Minibinder edits against a Treponema peptidase C39-like domain-containing protein

Target sequence, possibly one domain of the protein: MIDTILKQNSKGMYKDIREVGCFFVSCLTIAQMKEGKTLTVEQYNSLWDEAHKAGYMYERRVLVSDKIINLAFKSLGSSKKAFEVGTDQADFYDWVKSHPDYKKVDACIEKIEQEEGAAYPYHFRVVNKEGELLFDPYSPQVKKGGSERIIWYRIIDKA

Starting minibinder, 65 residues: MKMSDARLEKILRNLIAQGAQYTKRNRKAKKIFKELQRLLKTGKFKSNKKKVRRKIREYLRLIQF

In silico complex, binder last:
Amino acid sequence: MIDTILKQNSKGMYKDIREVGCFFVSCLTIAQMKEGKTLTVEQYNSLWDEAHKAGYMYERRVLVSDKIINLAFKSLGSSKKAFEVGTDQADFYDWVKSHPDYKKVDACIEKIEQEEGAAYPYHFRVVNKEGELLFDPYSPQVKKGGSERIIWYRIIDKA
Amino acid sequence: MKMSDARLEKILRNLIAQGAQYTKRNRKAKKIFKELQRLLKTGKFKSNKKKVRRKIREYLRLIQF
């Protein structure tokens, strides 16, 4: 059985993760993808608590996403560190390719606008730097109405 | 649970450290961001915790969901 990266609405996740955890789960997903390892439901819940205690989240919202990725790396036994290197809303895929740090982009999170009528106006998901979907934290996949923002990260391995 | 001075300061410092780039195209969020920066810089967040927490919540609603 191939281990899978868990969705925010997996059985056993905190209610808060299930309802509003897409940004948080996207962060944990990046670390899992880079290490080729997975986290358990218990680890998702524990990292949620740890991120809030550390001040990386406040009242269920992400403040510093790269530090959450790094909590996940630590839980996976990794020496890797992520750093947010940029964000933009315009034609960000063209912007990303022309940005002087494009070669440094190792991971991306996209904030999408959901389709009208959705319970929430936005959703976060993992994309590559070409804008292709790599992982949606929610099942079934949230329908994209538009793109609001992309956030990109550099990942350094100190080992 | 009530927010300690140290915990609220940590939250404010994290919010401010990366938040400026999220306000570029949102004047309302930028105004609140600047108010939070001033409250952190002056230390007045310690005597205005309820107001500061309300402003953080409003700011986060404007830039995220």

The site centers on target Y58, L63 and V64, with polar neighbors including E59, D66, E84 and T87. The starting binder meets it mainly through helices 1 and 3 and its C-terminal tail. All structures and outcomes here are computed predictions, not measurements.

1. L15P changes a helix 1 leucine that grazes target L63. The variant ranks far worse than the start. It cannot be placed reliably on the target, probably because proline lacks the backbone NH needed to continue the helix.

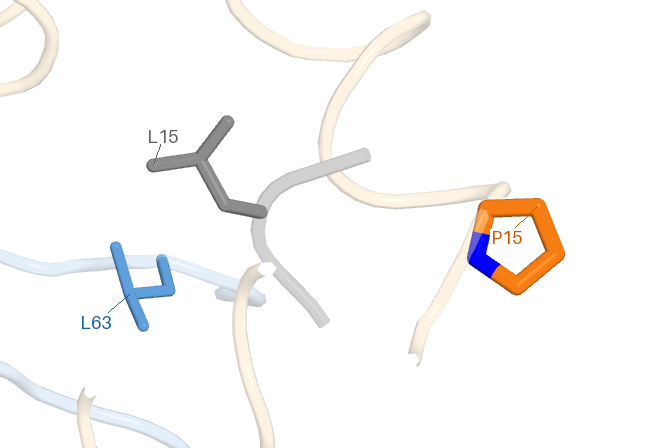
L15P laid onto the earlier pose near target L63, with the old side chain gray, the new one orange and target residues blue. Throughout, dashed lines are the polar contacts of just the one model drawn; some don't hold up in repeat predictions, and the text doesn't count them.

2. Y22K replaces a helix 1 tyrosine that hydrogen-bonds to target E84 and lies against T87 and R149. The edit is predicted to destabilize the complex. Lysine bonds to the backbone of target L63, and its own backbone to R149, while binder R53 gains polar contacts with target Y58 and E59. These apparently cannot replace the ring's packing and hydrogen bond.

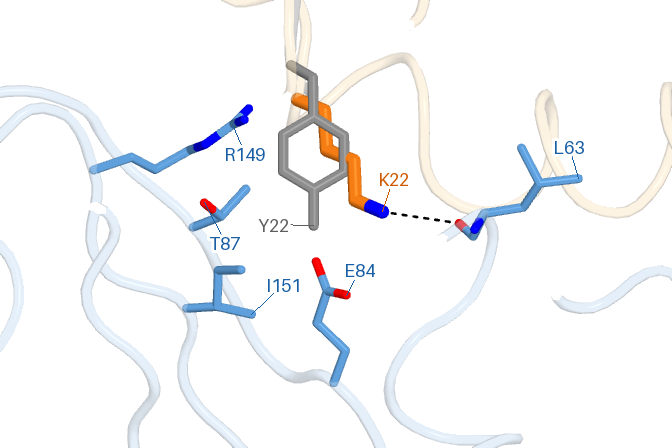
Y22K with target L63, E84, T87 and R149.

3. I11V shortens a helix 1 side chain resting on target Y58 and L63. It outperforms the start in silico and is carried forward. Valine keeps both contacts and adds target G55, although binder R7 loses its bond to the backbone of target K53. The smaller hydrophobic group may let the helix settle closer.

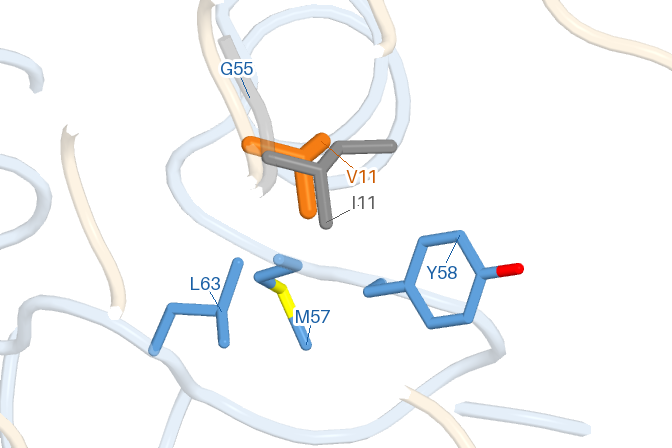
I11V with target G55, Y58 and L63.

4. Q18W, I56M and F65W come together. In helix 1, Q18 touches target V64 and hydrogen-bonds to D66; in helix 3, I56 meets target Y58; terminal F65 sits against target F23, F124, R149 and I151. The result is a large predicted loss. Binder W18 trades the D66 bond for contact with target E84, M56 keeps its partner, and W65 adds packing and a hydrogen bond at target V62. The missing bond or added bulk may be responsible, but no edit is isolated.

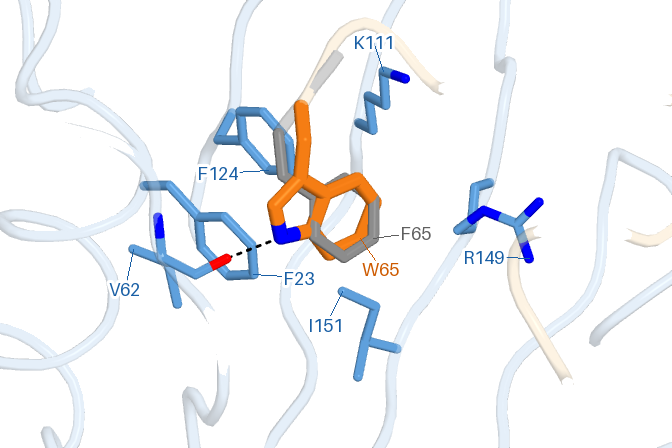
F65W with target F23, V62, F124 and I151.

5. L60F alters the helix 3 leucine nestled among target Y58, R61 and L63. This ranks far worse than the best design so far. Phenylalanine meets the same residues, but helix 1 contacts rearrange: binder V11 loses target G55 and L63, and binder Q18 loses target V64 while bonding to the L63 backbone. The larger ring probably changes how the binder sits.

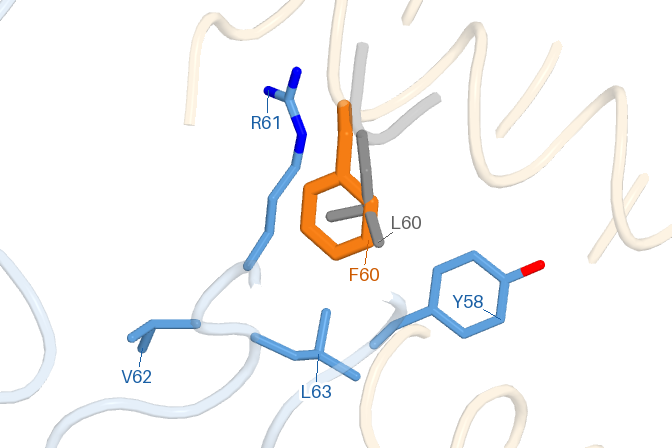
L60F with target Y58, R61 and L63.

6. R7L and K10Y in helix 1 accompany R57A in helix 3. Binder R7 leans on target K53, K10 brushes target A54 and G55, and R57 forms a salt bridge with target E59. The set heavily underperforms in silico. Y10 rests on target A54, but L7 and A57 make only glancing contacts. The salt bridge disappears, as do hydrogen bonds from binder Q18 and Q21 to target D66 and E84. These polar losses plausibly matter, though the edits cannot be separated.

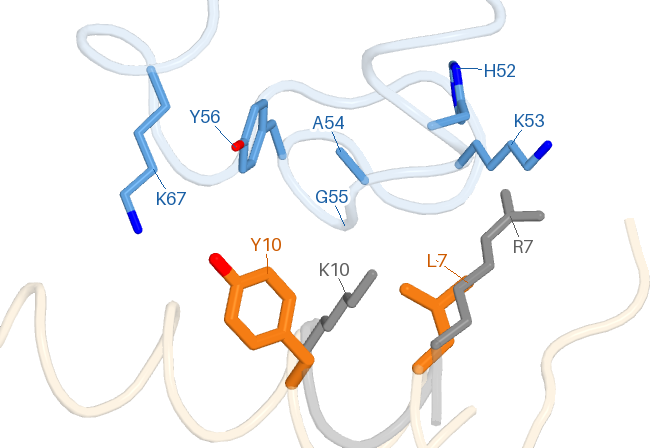
R7L and K10Y with target H52, K53, A54 and G55.

7. R7V, N14Q and Y22H all fall in helix 1. R7 touches target K53, N14 bonds to the backbone of target G55 and meets V64, and Y22 engages target E84, T87 and R149. Together they are predicted to destabilize the complex severely. No dependable binding geometry emerges, so contacts cannot explain the result.

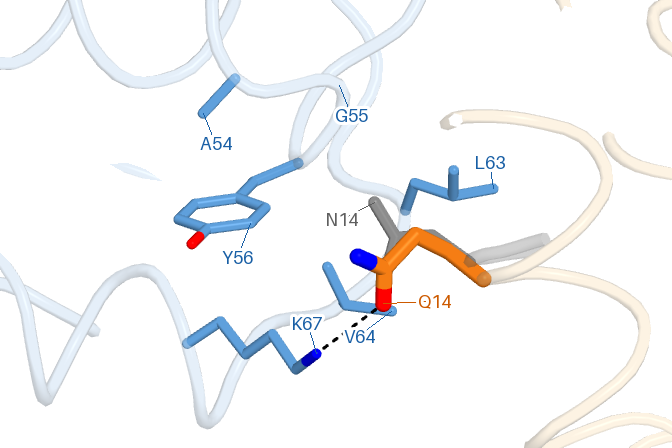
N14Q with target G55, L63 and V64.

8. Y22K returns, now alongside V11, replacing the tyrosine that bonds to target E84 and covers T87 and R149. The predicted loss is large. Lysine forms a salt bridge with E84, but binder Q21 loses target E84 and T87, and binder V11 loses target L63. Charge pairing seems a poor substitute for a ring that helps seat the helix.

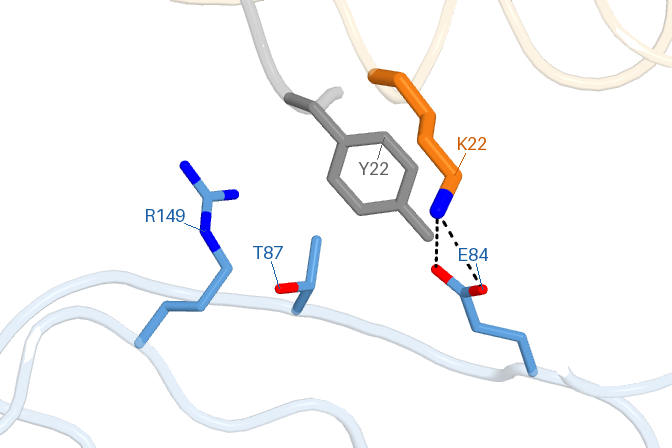
Y22K with target E84, T87 and R149.

9. K10R, Y59W and Q64G span helix 1, helix 3 and the tail. K10 skims target A54 and G55, Y59 has no consistent partner, and Q64 lies against target Y122. The combination ranks better, and all three edits join I11V. Binder R10 bonds to the backbone of target K53 and rests on A54, while W59 grazes target L63. The backbones of binder G64 and F65 bond to target K111 and R61, respectively. Arginine's reach and glycine's flexibility may both help, but this trial cannot apportion credit.

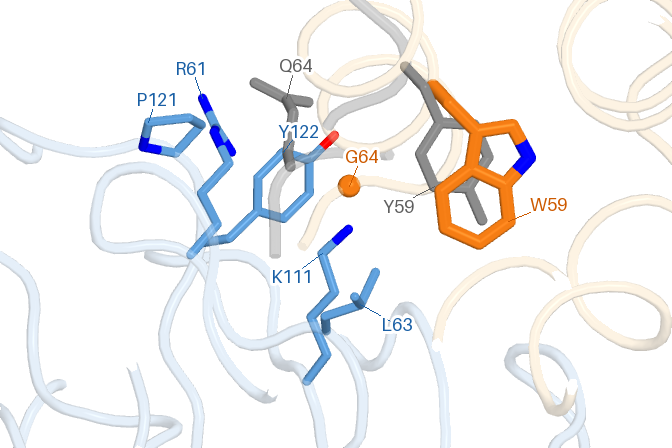
Q64G and Y59W with target R61, L63, K111 and Y122.

10. F65P replaces the terminal residue, which contacts target F23 and I151 and bonds through its backbone to target R61. It underperforms the best design so far in silico. Proline touches target F23 and L63, but the I151 contact and the tail's bonds to target R61 and K111 vanish. A small, rigid residue probably compromises both packing and backbone geometry.

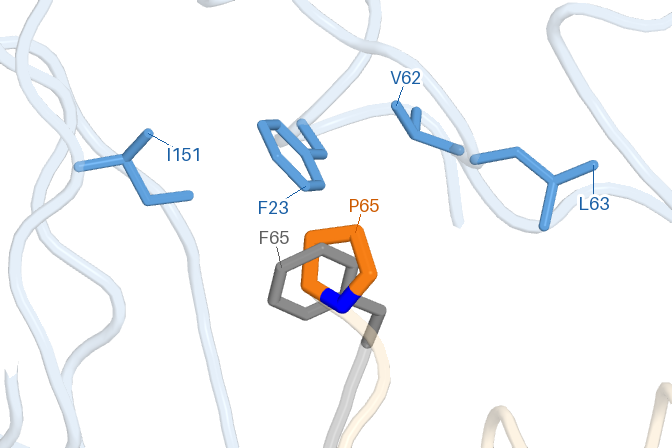
F65P with target F23, L63 and I151, the old binder laid onto the new pose.

11. G64N adds a side chain to the tail glycine, whose backbone bonds to target K111. The variant ranks worse. Asparagine keeps that bond and adds packing against target K111 and Y122, so the contacts do not explain the decline. The tail may prefer a conformation that glycine adopts more easily.

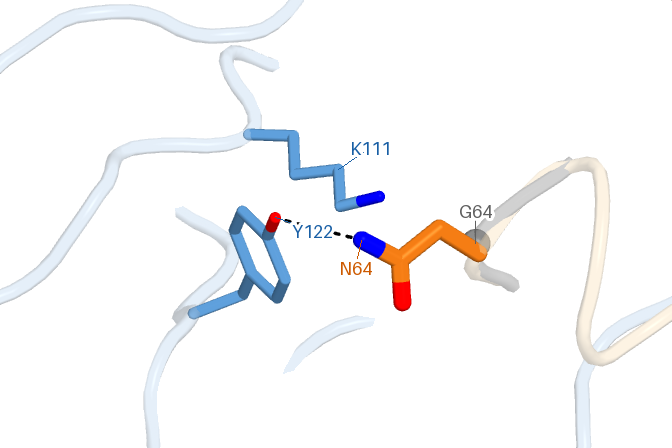
G64N with target K111 and Y122.

12. Y22K is tried on the current design, where tyrosine both bonds to and presses against target E84, besides touching T87 and R149. The outcome is again a predicted loss. Lysine makes both the E84 salt bridge and a bond to the backbone of target L63, yet binder Q21 loses target E84 and T87. This supports the inference that the ring's packing matters.

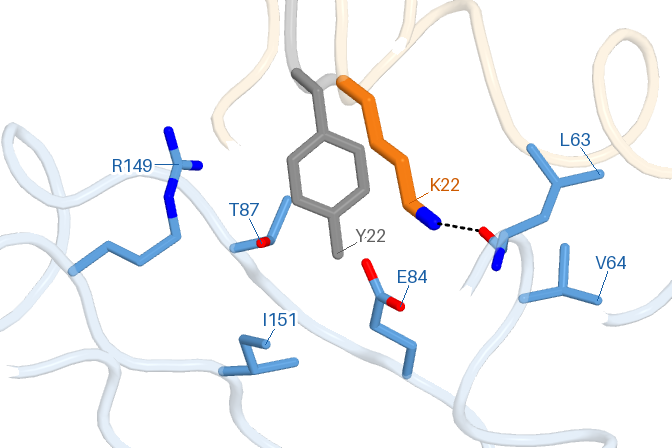
Y22K with target L63, E84, T87 and R149.

13. L60D puts aspartate where leucine meets target Y58, R61 and L63. It is predicted to destabilize the complex greatly. The binder finds no convincing placement, likely because burying a carboxylate strips away its water while sacrificing leucine's nonpolar surface.

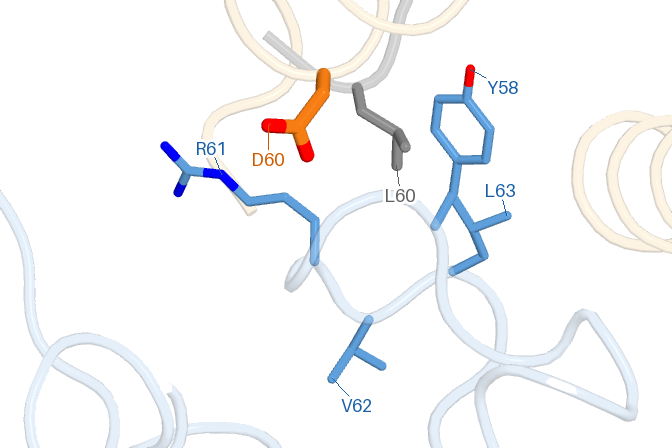
L60D with target Y58, R61 and L63.

14. G64V substitutes valine for the glycine bonded to target K111. The design ranks far worse. Valine retains the bond and lies against target K111 and Y122, but binder F65 loses its backbone bond to target R61. A β-branched residue plausibly restricts the tail even more than asparagine does.

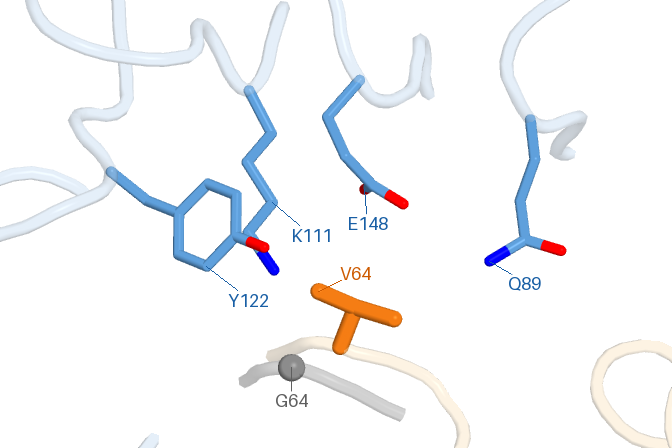
Binder G64V with target K111 and Y122.

15. L60Y places tyrosine at the leucine's position among target Y58, R61 and L63. A large predicted loss follows. Tyrosine keeps those partners, adds target V62 and bonds to the backbones of V62 and L63. However, binder R53 loses its backbone bond to target Y58, and binder F65 trades target I151 for R149. As with phenylalanine, extra bulk may disturb the surrounding fit.

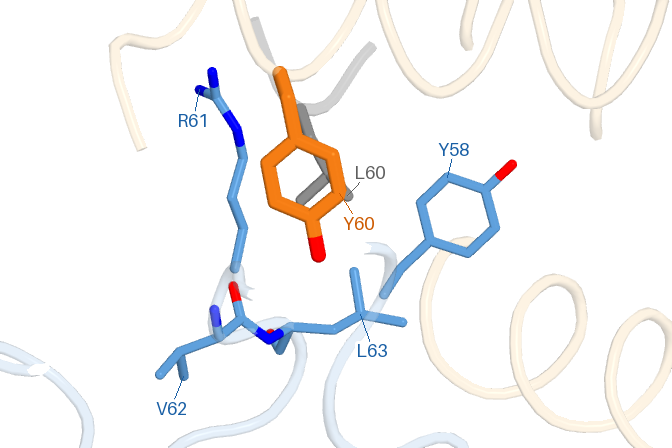
L60Y with target Y58, R61, V62 and L63.

16. Q21R changes a helix 1 glutamine that hydrogen-bonds to target E84 and touches T87. The edit is predicted to stabilize the complex and is carried forward. Arginine lies along both residues and forms a salt bridge with E84. Positive charge probably helps here because it pairs with the acid while binder Y22 stays in place.

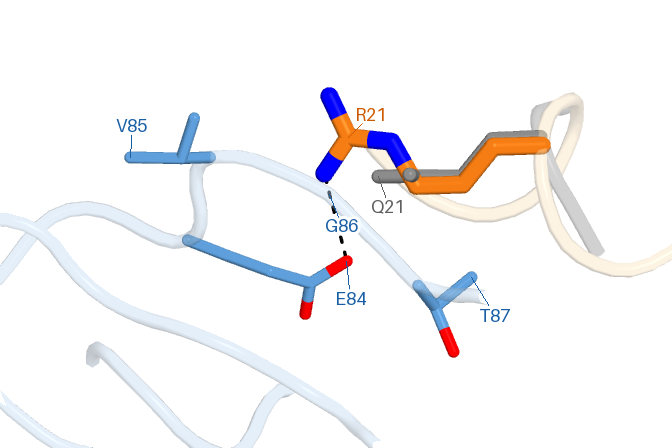
Q21R with target E84 and T87.

17. R7L, K28R and L60F are combined. Binder R7 rests on target H52 and K53, K28 in helix 2 has no lasting target contact, and L60 meets target Y58, R61 and L63. The variant underperforms in silico. L7 keeps only target K53, R28 remains unengaged, and F60 adds target V62, while binder F65 trades target I151 for R149. Trial 5 makes L60F a suspect, although it is not isolated here.

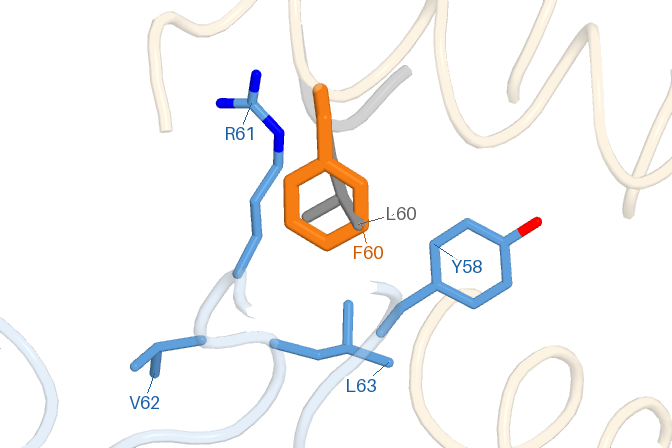
L60F with target Y58, R61, V62 and L63.

18. F65P is repeated with R21 present, replacing a phenylalanine that touches target F23, F124 and I151 and bonds through its backbone to target R61. It ranks far worse than the best design so far. Proline reaches only target F23 and L63. Binder L60 gains a backbone bond to target R61, which apparently cannot offset the lost aromatic packing.

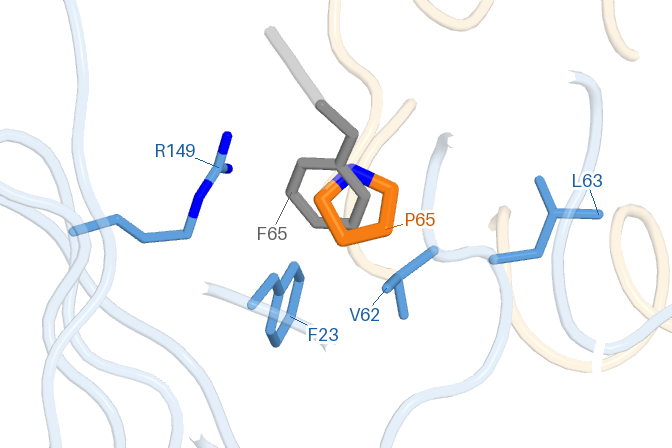
F65P with target F23 and L63, the old binder laid onto the new pose.

The overall best design comes from trial 16 and carries K10R, I11V, Q21R, Y59W and Q64G. It ranks far better than the start, and its interface is predicted with confidence.

Final sequence: MKMSDARLERVLRNLIAQGARYTKRNRKAKKIFKELQRLLKTGKFKSNKKKVRRKIREWLRLIGF

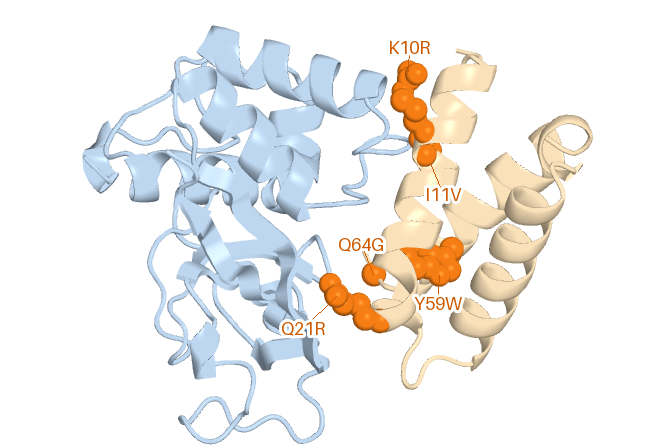
The final complex, with the target pale blue, the binder pale orange and side chains that differ from the start as orange spheres.

The predictions favor modest aliphatic side chains, binder V11 and L60, against the patch around target Y58 and L63, supported by binder L15 and I56. At target E84 and T87, they favor arginine at binder position 21 beside tyrosine at 22. In the tail, they favor flexible G64, bonded to target K111, followed by aromatic F65 against target F23, F124 and I151. The best model also has polar links from binder R10, N14, Q18 and R57 to target K53, G55, D66 and E59, respectively, though none of these positions is tested alone.

The predictions disfavor proline at binder positions 15 and 65, lysine at 22, aromatic rings or aspartate at 60, and asparagine or valine at 64. Added contacts often accompany a predicted loss, so a new side chain is best judged by how well it preserves the fit of the whole interface.